# A nanobody on the edge strand of a bacterial dehydratase: variant notes

A glutamine stands near the middle of this site, on a target strand where it offers both a polar side chain and a backbone that can pair with a binder loop. Its neighbors along the strand are mostly small or greasy: isoleucine, alanine, threonine. The target is 3-hydroxyacyl-ACP dehydratase from Chitinophagaceae, an enzyme of fatty acid synthesis. The binder is a nanobody, which meets its target mainly through three loops, CDR1 to CDR3. All structures and outcomes below come from computation, not from experiment.

Target sequence: MLLQNNFFAIQATHTEAQRIVASCTIDPEHAIFEGHFPKQPVVPGVCMVQMIKEILEQGIGKKLFLRAASQLKFLQLLVPQKGAIITADLSWKTDDENRYILTASLLYEEKAVMKMNAHFTEM

Starting nanobody, the first parent sequence: QVQLVESGGGLVQPGGSLRLSCAASGFTIKYASMNWYRQVPGQGLEWVTSINFQGVPKYADSVKGRFTVSRDNPKSTVSLQMNSLKPEDTGVYYCMAVEVSYRVKKHWGQGTQVTVSS

A model of the two together, with the target as the first chain:
């Protein structure tokens, strides 16, 4: 996992057959926030996408390739804070070509900070 | 009914040790984050330590090296070993669980008093 246990950590989880909800924290002292963001660090959108991918891979138990993000919305800035809980809510379907069709949100304090619809395939 | 019950508090001299326990019922702690907070006299609620569902602990700087958190999922308990206690550690210690289902829920215990005094 590129970011898990480095940039972010899963604190608590709930897994169903085609859904995972995870409580996560982000390390506000991570090197990603150094240098260019000393005054007001924000979680980069690319990191949010990668977090969702890694959580999905853990839920399915397979390595995945992101084929397309059909919708990707960043609704609010996410400021990294020690102890802040980010909720990842992922649901997916498998189509008849064995693709994973994902609907996902990241939430902070019950407000969506990011939403994504994406297609993945097994690597 | 979800319930968290702390125990093991008491009076101890500076430099002493205590072991707190948190017994959980009404849910499984296997997938939950388990946490300790304390209410110090004259101050707000302070985070002390957490242990995630995979058993990875984190500590506040003020307790690092002195406190050890652990979990026993089969017994549905979380423990806090507190060594080299200081008067500043005096307070009411609360167990808190972060449970995930359709939403994130926080469950709190009623607390146990720890007093570090000569």
């Amino acid at each position: 996992m590129l970011l898990q246990n480095n940039f972010f950590a899963i604190q608590a989880t709930h897994t169903e057959a085609q859904r995972i909800v995870a409580s996560c924290t982000i390390d506000p002292e991570h090197a990603i926030f150094e240098g260019h963001f000393p005054k007001q660090p924000v979680v980069p959108g690319v990191c949010m996408v990668q977090m969702i991918k890694e959580i999905l891979e853990q839920g399915i138990g397979k390595k995945l390739f992101l084929r397309a993000a059909s919708q990707l919305k960043f609704l609010q800035l996410l400021v990294p804070q020690k102890g802040a809980i980010i909720t990842a809510d992922l649901s997916w379907k498998t189509d008849d070509e064995n693709r994973y069709i994902l609907t996902a949100s990241l939430l902070y304090e019950e407000k969506a900070v990011m939403k994504m619809n994406a297609h993945f395939t097994e690597m | 009914q979800v319930q968290l019950v702390e125990s093991g508090g008491g009076l101890v001299q500076p430099g002493g040790s205590l072991r707190l326990s948190c017994a959980a019922s009404g849910f499984t702690i296997k997938y939950a984050s388990m946490n300790w907070y304390r209410q110090v006299p004259g101050q707000g609620l302070e985070w002390v330590t957490s242990i995630n569902f995979q058993g990875v602990p984190k500590y506040a700087d003020s307790v690092k090296g002195r406190f050890t958190v652990s979990r026993d999922n089969p017994k549905s308990t979380v423990s806090l070993q507190m060594n080299s206690l200081k008067p500043e550690d005096t307070g009411v210690y609360y167990c808190m669980a972060v449970e995930v289902s359709y939403r994130v829920k926080k469950h709190w215990g009623q607390g146990t008093q720890v007093t570090v005094s000569s």

Residues are numbered sequentially along each chain, not by an antibody scheme. The glutamine is Gln11 of the target. In the starting model, the nanobody's Ser33, Asn52 and Phe53 gather around it. CDR3 valines reach Ile85, Thr87 and a patch formed by Ala12, His14 and Val21.

## 1. Phenylalanine 53 to glutamine

Phe53 sits in CDR2. Its ring lies against the target's Ile10, Ala12 and Thr13, while its backbone pairs with that of Gln11. The mutation swaps the ring for a flexible amide.

The variant is predicted to stabilize the complex, and it becomes the parent sequence. Gln53 keeps the backbone pairing and contact with Ala12, and its side chain hydrogen-bonds to the backbone of Thr13. Elsewhere, the binder's Asp61 forms a salt bridge with Lys82, while Tyr31 lets go of Thr13. A likely reason is polarity: an amide can hydrogen-bond to an exposed strand, and a phenyl ring cannot.

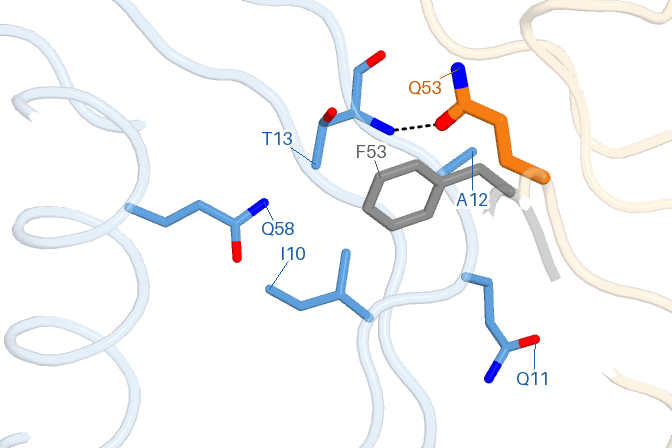
Phenylalanine 53 to glutamine, with the old side chain in gray, the new one in orange and target residues Ile10, Gln11, Ala12, Thr13 and Gln58 in blue. Throughout, dashed lines are the polar contacts of just the one model drawn; a bond that most other predictions lack is treated as absent in the text.

## 2. Valine 98 to phenylalanine

Val98, in CDR3, rests against Ile85 in a target loop. Phenylalanine keeps the greasy character but is much larger.

This mutation is predicted to be strongly deleterious, so Val98 stays. The model does not settle on a reliable placement for the variant, and no new contacts can be read from it. Size is the plausible problem, since a bulky ring may not fit where a compact valine does.

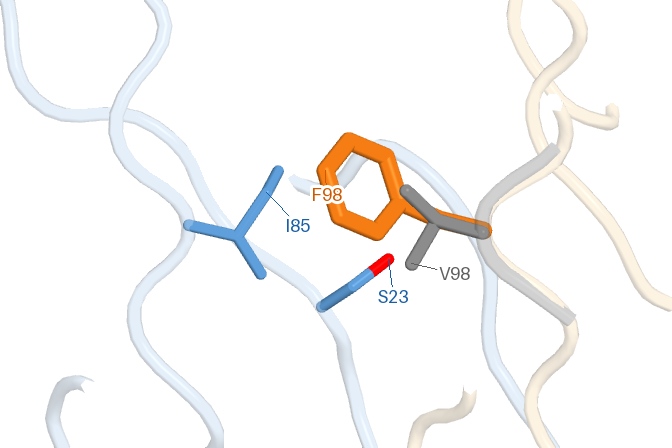
Valine 98 to phenylalanine, near target residues Ser23 and Ile85.

## 3. Serine 33 to alanine

Ser33 belongs to CDR1 and touches Gln11. The mutation removes only its hydroxyl group.

Predicted affinity is higher, and alanine 33 is carried forward. The new residue still touches Gln11, so the listed contacts do not account for the gain. One inference is that the serine hydroxyl, which has no hydrogen bond to the target in the model, is costly to bury, and alanine avoids that cost.

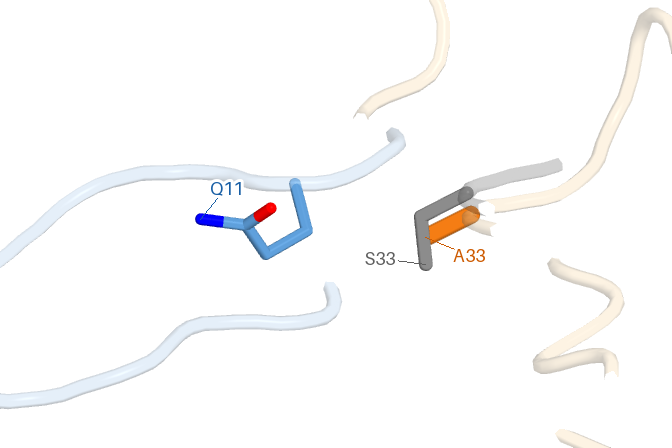
Serine 33 to alanine, beside target residue Gln11.

## 4. Valine 98 to histidine

Val98 is still in contact with Ile85. Here it gives way to histidine, a ring that is smaller than phenylalanine's and polar.

The variant is predicted to diminish binding by a wide margin, and the parent sequence is unchanged. Again the modelled complex has no dependable arrangement. Both replacements tried here are rings larger than valine, which fits the idea of limited room, though histidine also brings polarity next to a greasy isoleucine.

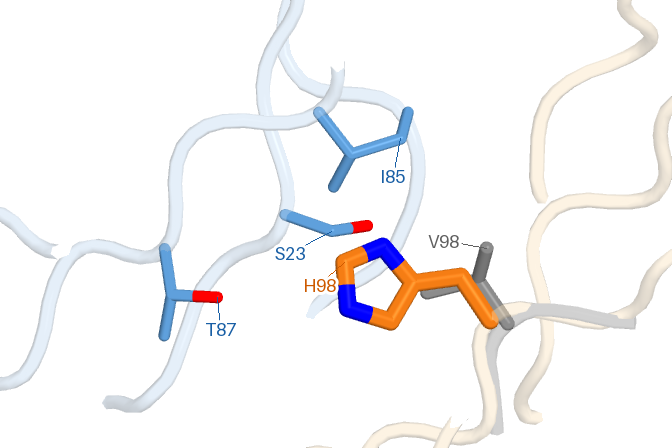
Valine 98 to histidine, near target residues Ser23, Ile85 and Thr87.

## 5. Glutamine 53 to tyrosine, with lysine 58 to glutamate

Both mutations fall in CDR2. Gln53 pairs with the Gln11 backbone, touches Ala12 and hydrogen-bonds to the backbone of Thr13. Lys58 merely grazes Ala9 and Thr25.

Together they are predicted to boost binding, and both enter the parent sequence. Tyr53 spreads over Ile10, Gln11, Ala12 and Thr13, keeps the backbone pairing and hydrogen-bonds to Gln58 in a target helix. Glu58 hydrogen-bonds to Gln11 and Thr25. Val98 loses its contact with Ile85, apparently without great harm. Tyrosine combines an aromatic surface with a hydroxyl, which may suit this mixed strand, but the pair was tested together and the gain cannot be divided.

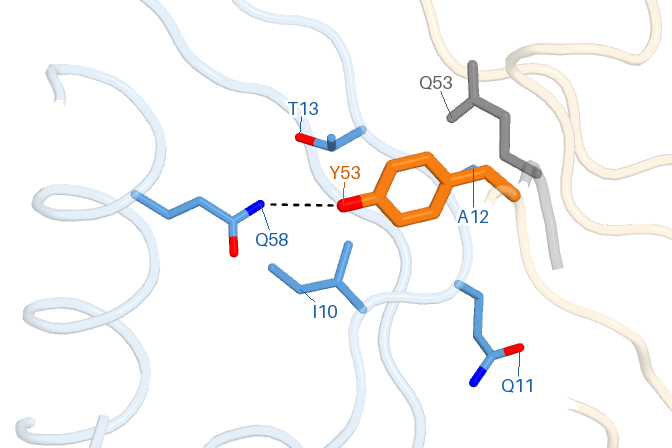
Glutamine 53 to tyrosine, with target residues Ile10, Gln11, Ala12, Thr13 and Gln58.

## 6. Glutamate 99 to threonine

Glu99 lies in CDR3 between two valines and has no lasting contact with the target. Threonine is smaller and uncharged.

The mutation is predicted to destabilize the complex severely, and Glu99 is kept. Thr99 has no lasting target contact either. The changes appear elsewhere: Trp47, a framework residue, leaves Gly83, and Glu58 loses its hydrogen bonds to Gln11 and Thr25. Those losses accompany the poor result, but the contacts do not show why position 99 should cause them.

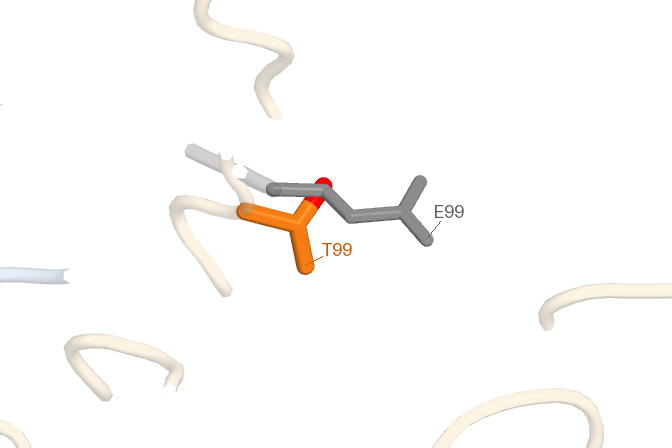
Glutamate 99 to threonine, where no target residue is close enough to be drawn.

## 7. Asparagine 52 to leucine

Asn52, in CDR2, does two jobs: its side chain hydrogen-bonds to the backbone of Ile10, and it lies against Gln11. Leucine is similar in size but has no polar group.

Predicted affinity is far lower, and asparagine remains. The model offers no trustworthy position for the variant, so its contacts are unknown. The simplest inference is that leucine cannot replace the hydrogen bond to the strand.

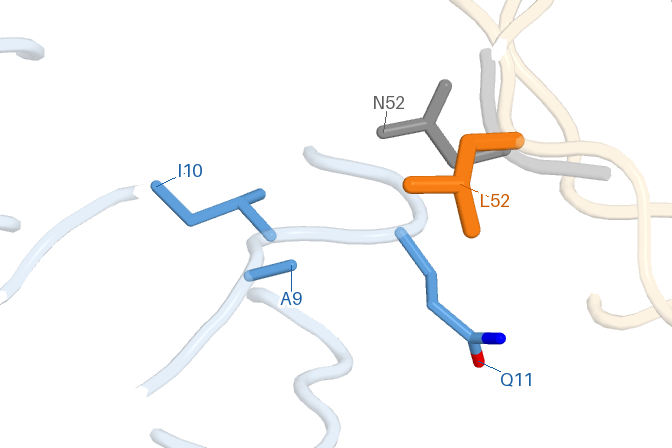
Asparagine 52 to leucine, near target residues Ala9, Ile10 and Gln11.

## 8. Valine 100 to proline

Val100 sits in CDR3 against Ala12, Thr13 and Val21. Proline is also nonpolar, but its ring restricts the backbone.

This variant is predicted to be much worse than the parent sequence, which stands. Pro100 keeps all three contacts and adds His14; Val98 regains Ile85, and the binder's Arg103 forms a salt bridge with Glu110. Against this, Trp47 leaves Gly83 and Glu58 loses both hydrogen bonds. Proline's rigidity may force the loop into a less favorable shape, a cost that a list of contacts would not reveal.

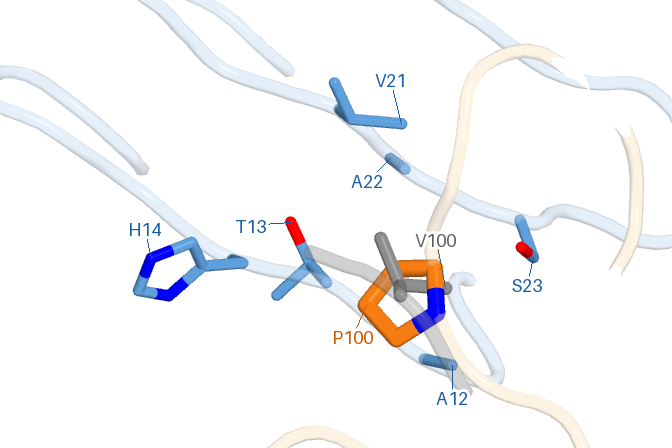
Valine 100 to proline, with target residues Ala12, Thr13, His14, Val21, Ala22 and Ser23.

## 9. Tyrosine 53 to arginine

Tyr53 covers Ile10, Gln11, Ala12 and Thr13, pairs with the Gln11 backbone and hydrogen-bonds to Gln58. Arginine is long and charged, with no aromatic ring.

The mutation is predicted to be highly deleterious, and tyrosine stays. Arg53 retains the backbone pairing, touches Ala12 and hydrogen-bonds to the backbone of Thr13, but the rest of the tyrosine's contacts go. Asn52 also loses its bond to Ile10, and Glu58 its bond to Gln11. Arginine probably cannot supply the broad, mostly uncharged surface that tyrosine lays over the strand.

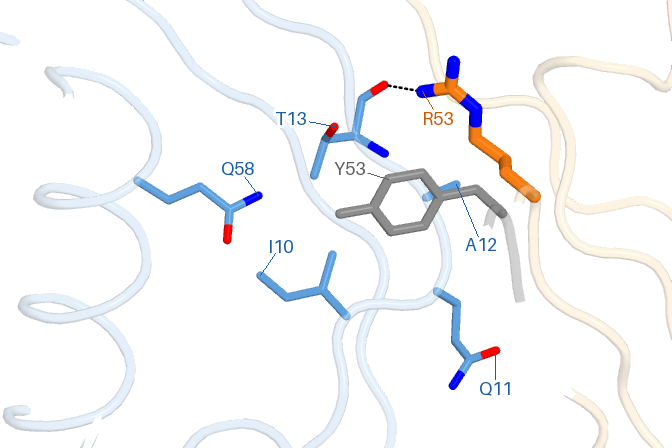
Tyrosine 53 to arginine, with target residues Ile10, Gln11, Ala12, Thr13 and Gln58.

## 10. Tyrosine 59 to phenylalanine

Tyr59, at the end of CDR2, only brushes Lys82. The mutation deletes its hydroxyl and leaves the ring.

The variant is predicted to be neutral, and the parent sequence keeps its tyrosine. Phe59 brushes Lys82 in the same way. Since the hydroxyl makes no hydrogen bond to the target, there is probably little to lose with it.

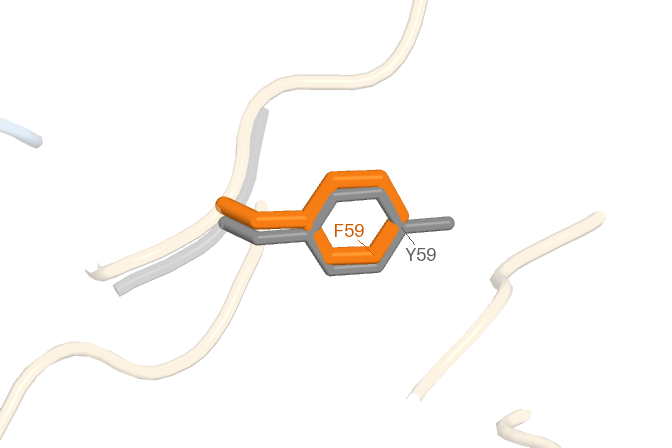
Tyrosine 59 to phenylalanine, where no target residue is close enough to be drawn.

## 11. Alanine 33 to threonine, with tyrosine 59 to aspartate

Ala33, in CDR1, touches Gln11, and Tyr59 grazes Lys82. Threonine adds bulk and a hydroxyl at the first position; aspartate replaces a ring with a negative charge at the second.

The pair is predicted to destabilize the complex greatly, and neither is kept. No reliable placement emerges, so the contacts cannot be compared. Threonine's extra bulk beside Gln11 is one possible cause and the loss of the ring at 59 another; nothing here separates them.

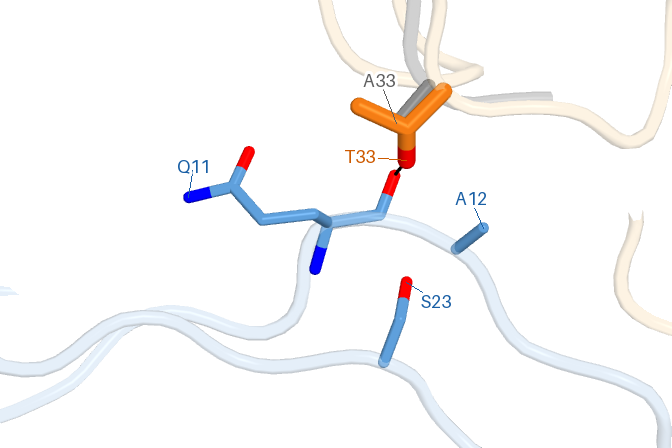
Alanine 33 to threonine, near target residues Gln11, Ala12 and Ser23.

## 12. Asparagine 52 to threonine

Asn52 still joins the backbone of Ile10 and touches Gln11. Threonine is polar too, but shorter.

Predicted affinity is lower, a clear drop though not a drastic one, and asparagine is retained. Thr52 keeps contact with Gln11 but not the hydrogen bond to Ile10. Nearby, Tyr53 withdraws from Ile10 and Glu58 loses both hydrogen bonds. Threonine's shorter side chain may simply not offer what the asparagine amide does.

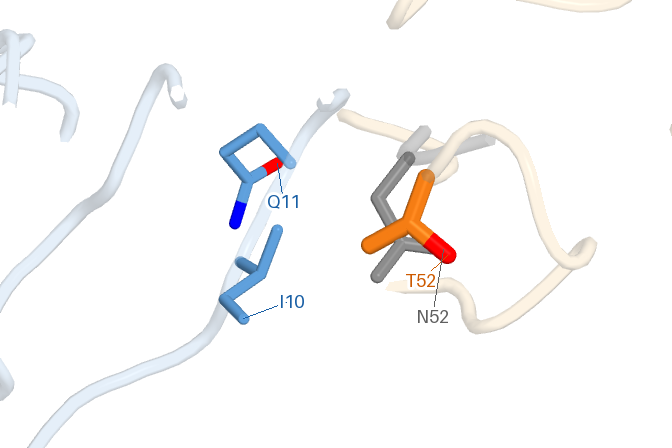
Asparagine 52 to threonine, with target residues Ile10 and Gln11.

## 13. Lysine 30 to serine, tyrosine 31 to lysine and tyrosine 102 to arginine

Two mutations are in CDR1: Lys30 has no lasting target contact, and Tyr31 grazes Ala12 and Thr13. The third is in CDR3, where the backbone of Tyr102 hydrogen-bonds to Arg19.

The trio is predicted to stabilize the complex, and all three join the parent sequence. Ser30 and Lys31 behave much like their predecessors. Arg102 keeps the backbone bond, lies against Glu16 and forms a salt bridge with it, despite sitting near the like charge of Arg19. Opposite charges meeting at Glu16 offer a natural explanation, but no variant tests Arg102 alone.

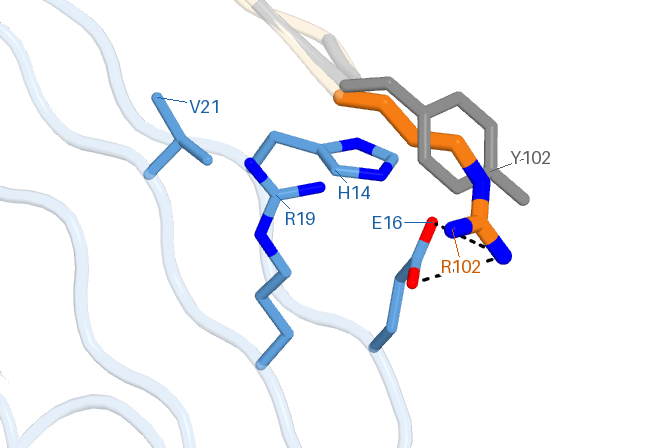
Tyrosine 102 to arginine, with target residues His14, Glu16, Arg19 and Val21.

## 14. Tyrosine 53 to histidine

Tyr53 now lies against Ile10, Ala12 and Thr13, with its backbone pairing to Gln11 and its hydrogen bond to Gln58 intact. Histidine is a smaller, more polar ring.

This variant is predicted to diminish binding sharply, so tyrosine remains. His53 preserves the backbone pairing and touches Gln11 and Ala12, but Ile10, Thr13 and Gln58 are no longer reached, and Glu58 drops its bond to Gln11. Histidine is probably too small to cover the same ground.

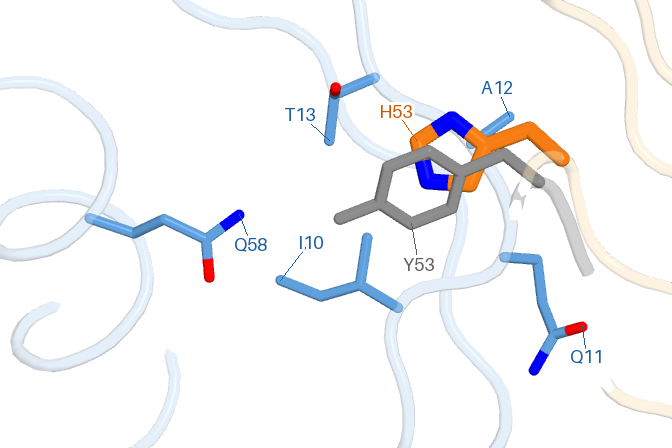
Tyrosine 53 to histidine, with target residues Ile10, Gln11, Ala12, Thr13 and Gln58.

## 15. Lysine 31 to asparagine, asparagine 52 to tyrosine and valine 104 to threonine

Lys31 in CDR1 grazes Ala12 and Thr13. Asn52 in CDR2 holds the Ile10 backbone and touches Gln11. Val104 in CDR3 rests against Thr87.

Combined, the mutations are predicted to be severely deleterious, and none is adopted. The model finds no dependable arrangement. Tyrosine's bulk at position 52 could well be disruptive, but the other two changes may contribute.

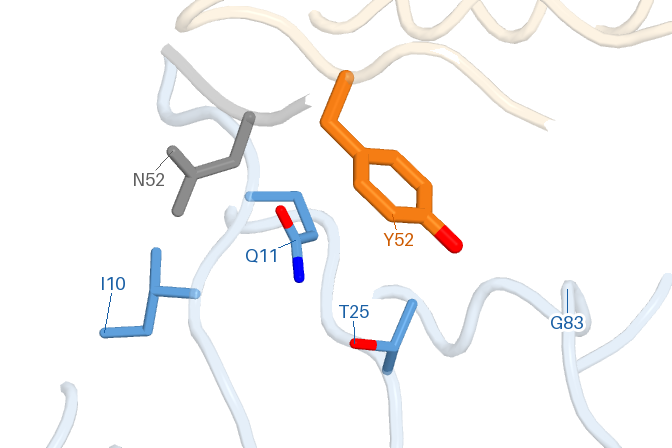
Asparagine 52 to tyrosine, near target residues Ile10, Gln11, Thr25 and Gly83.

## 16. Alanine 33 to tyrosine

Ala33 makes one modest contact, with Gln11. Tyrosine puts a large ring in its place.

The mutation is predicted to be deleterious, to a moderate degree, and alanine stays. Tyr33 actually touches more of the target: Gln11, Thr25 and Ile85. Yet Asn52 exchanges its bond to the Ile10 backbone for one to Gln11, and Glu58 loses Thr25. The new ring may gain surface at the expense of its neighbors' hydrogen bonds.

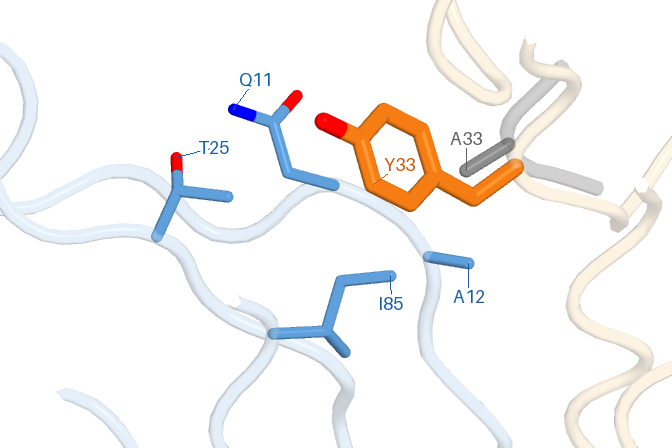
Alanine 33 to tyrosine, with target residues Gln11, Ala12, Thr25 and Ile85.

## The best design

The best design is the parent sequence set by the variant with Ser30, Lys31 and Arg102. It also carries Ala33, Tyr53 and Glu58, and its predicted affinity is far higher than that of the starting nanobody.

Final nanobody sequence: QVQLVESGGGLVQPGGSLRLSCAASGFTISKAAMNWYRQVPGQGLEWVTSINYQGVPEYADSVKGRFTVSRDNPKSTVSLQMNSLKPEDTGVYYCMAVEVSRRVKKHWGQGTQVTVSS

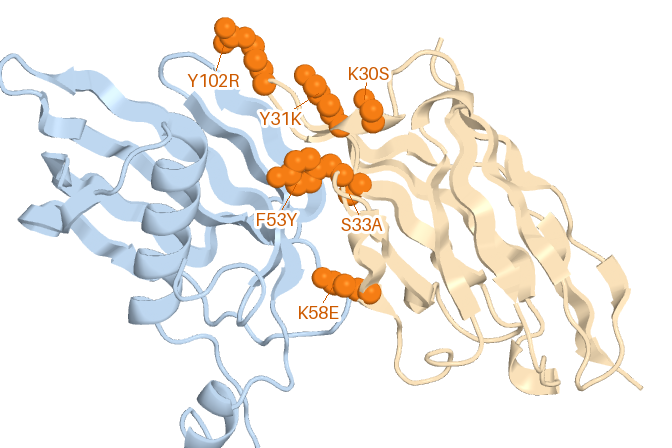
The whole final complex, with the target in pale blue, the nanobody in pale orange and the side chains that differ from the start as orange spheres.

## What this target wants from a binder

The predictions favor a CDR2 that follows the strand around Gln11. Position 53 wants a tyrosine, broad and aromatic with a hydroxyl; arginine and histidine are both predicted to be much worse there. Position 52 wants asparagine, whose side chain reaches the Ile10 backbone; leucine and threonine each fall short on their own. Position 33 favors a small alanine, and added bulk there is best avoided.

Glutamate at 58 looks valuable for its bonds to Gln11 and Thr25. It was never tested alone, but every later variant that is predicted to be worse and has a readable model loses at least one of those bonds. Arginine at 102 is a reasonable match for Glu16, with the same caution about credit.

In CDR3, the predictions favor keeping valine at 98 and 100, and avoiding large rings at the first and proline at the second. Glu99 also deserves to stay, although its contacts do not say why. Position 59 tolerates the loss of its hydroxyl. The broader lesson is that extra contacts do not guarantee a better prediction: here, preserving the hydrogen bonds along the strand seems to matter more.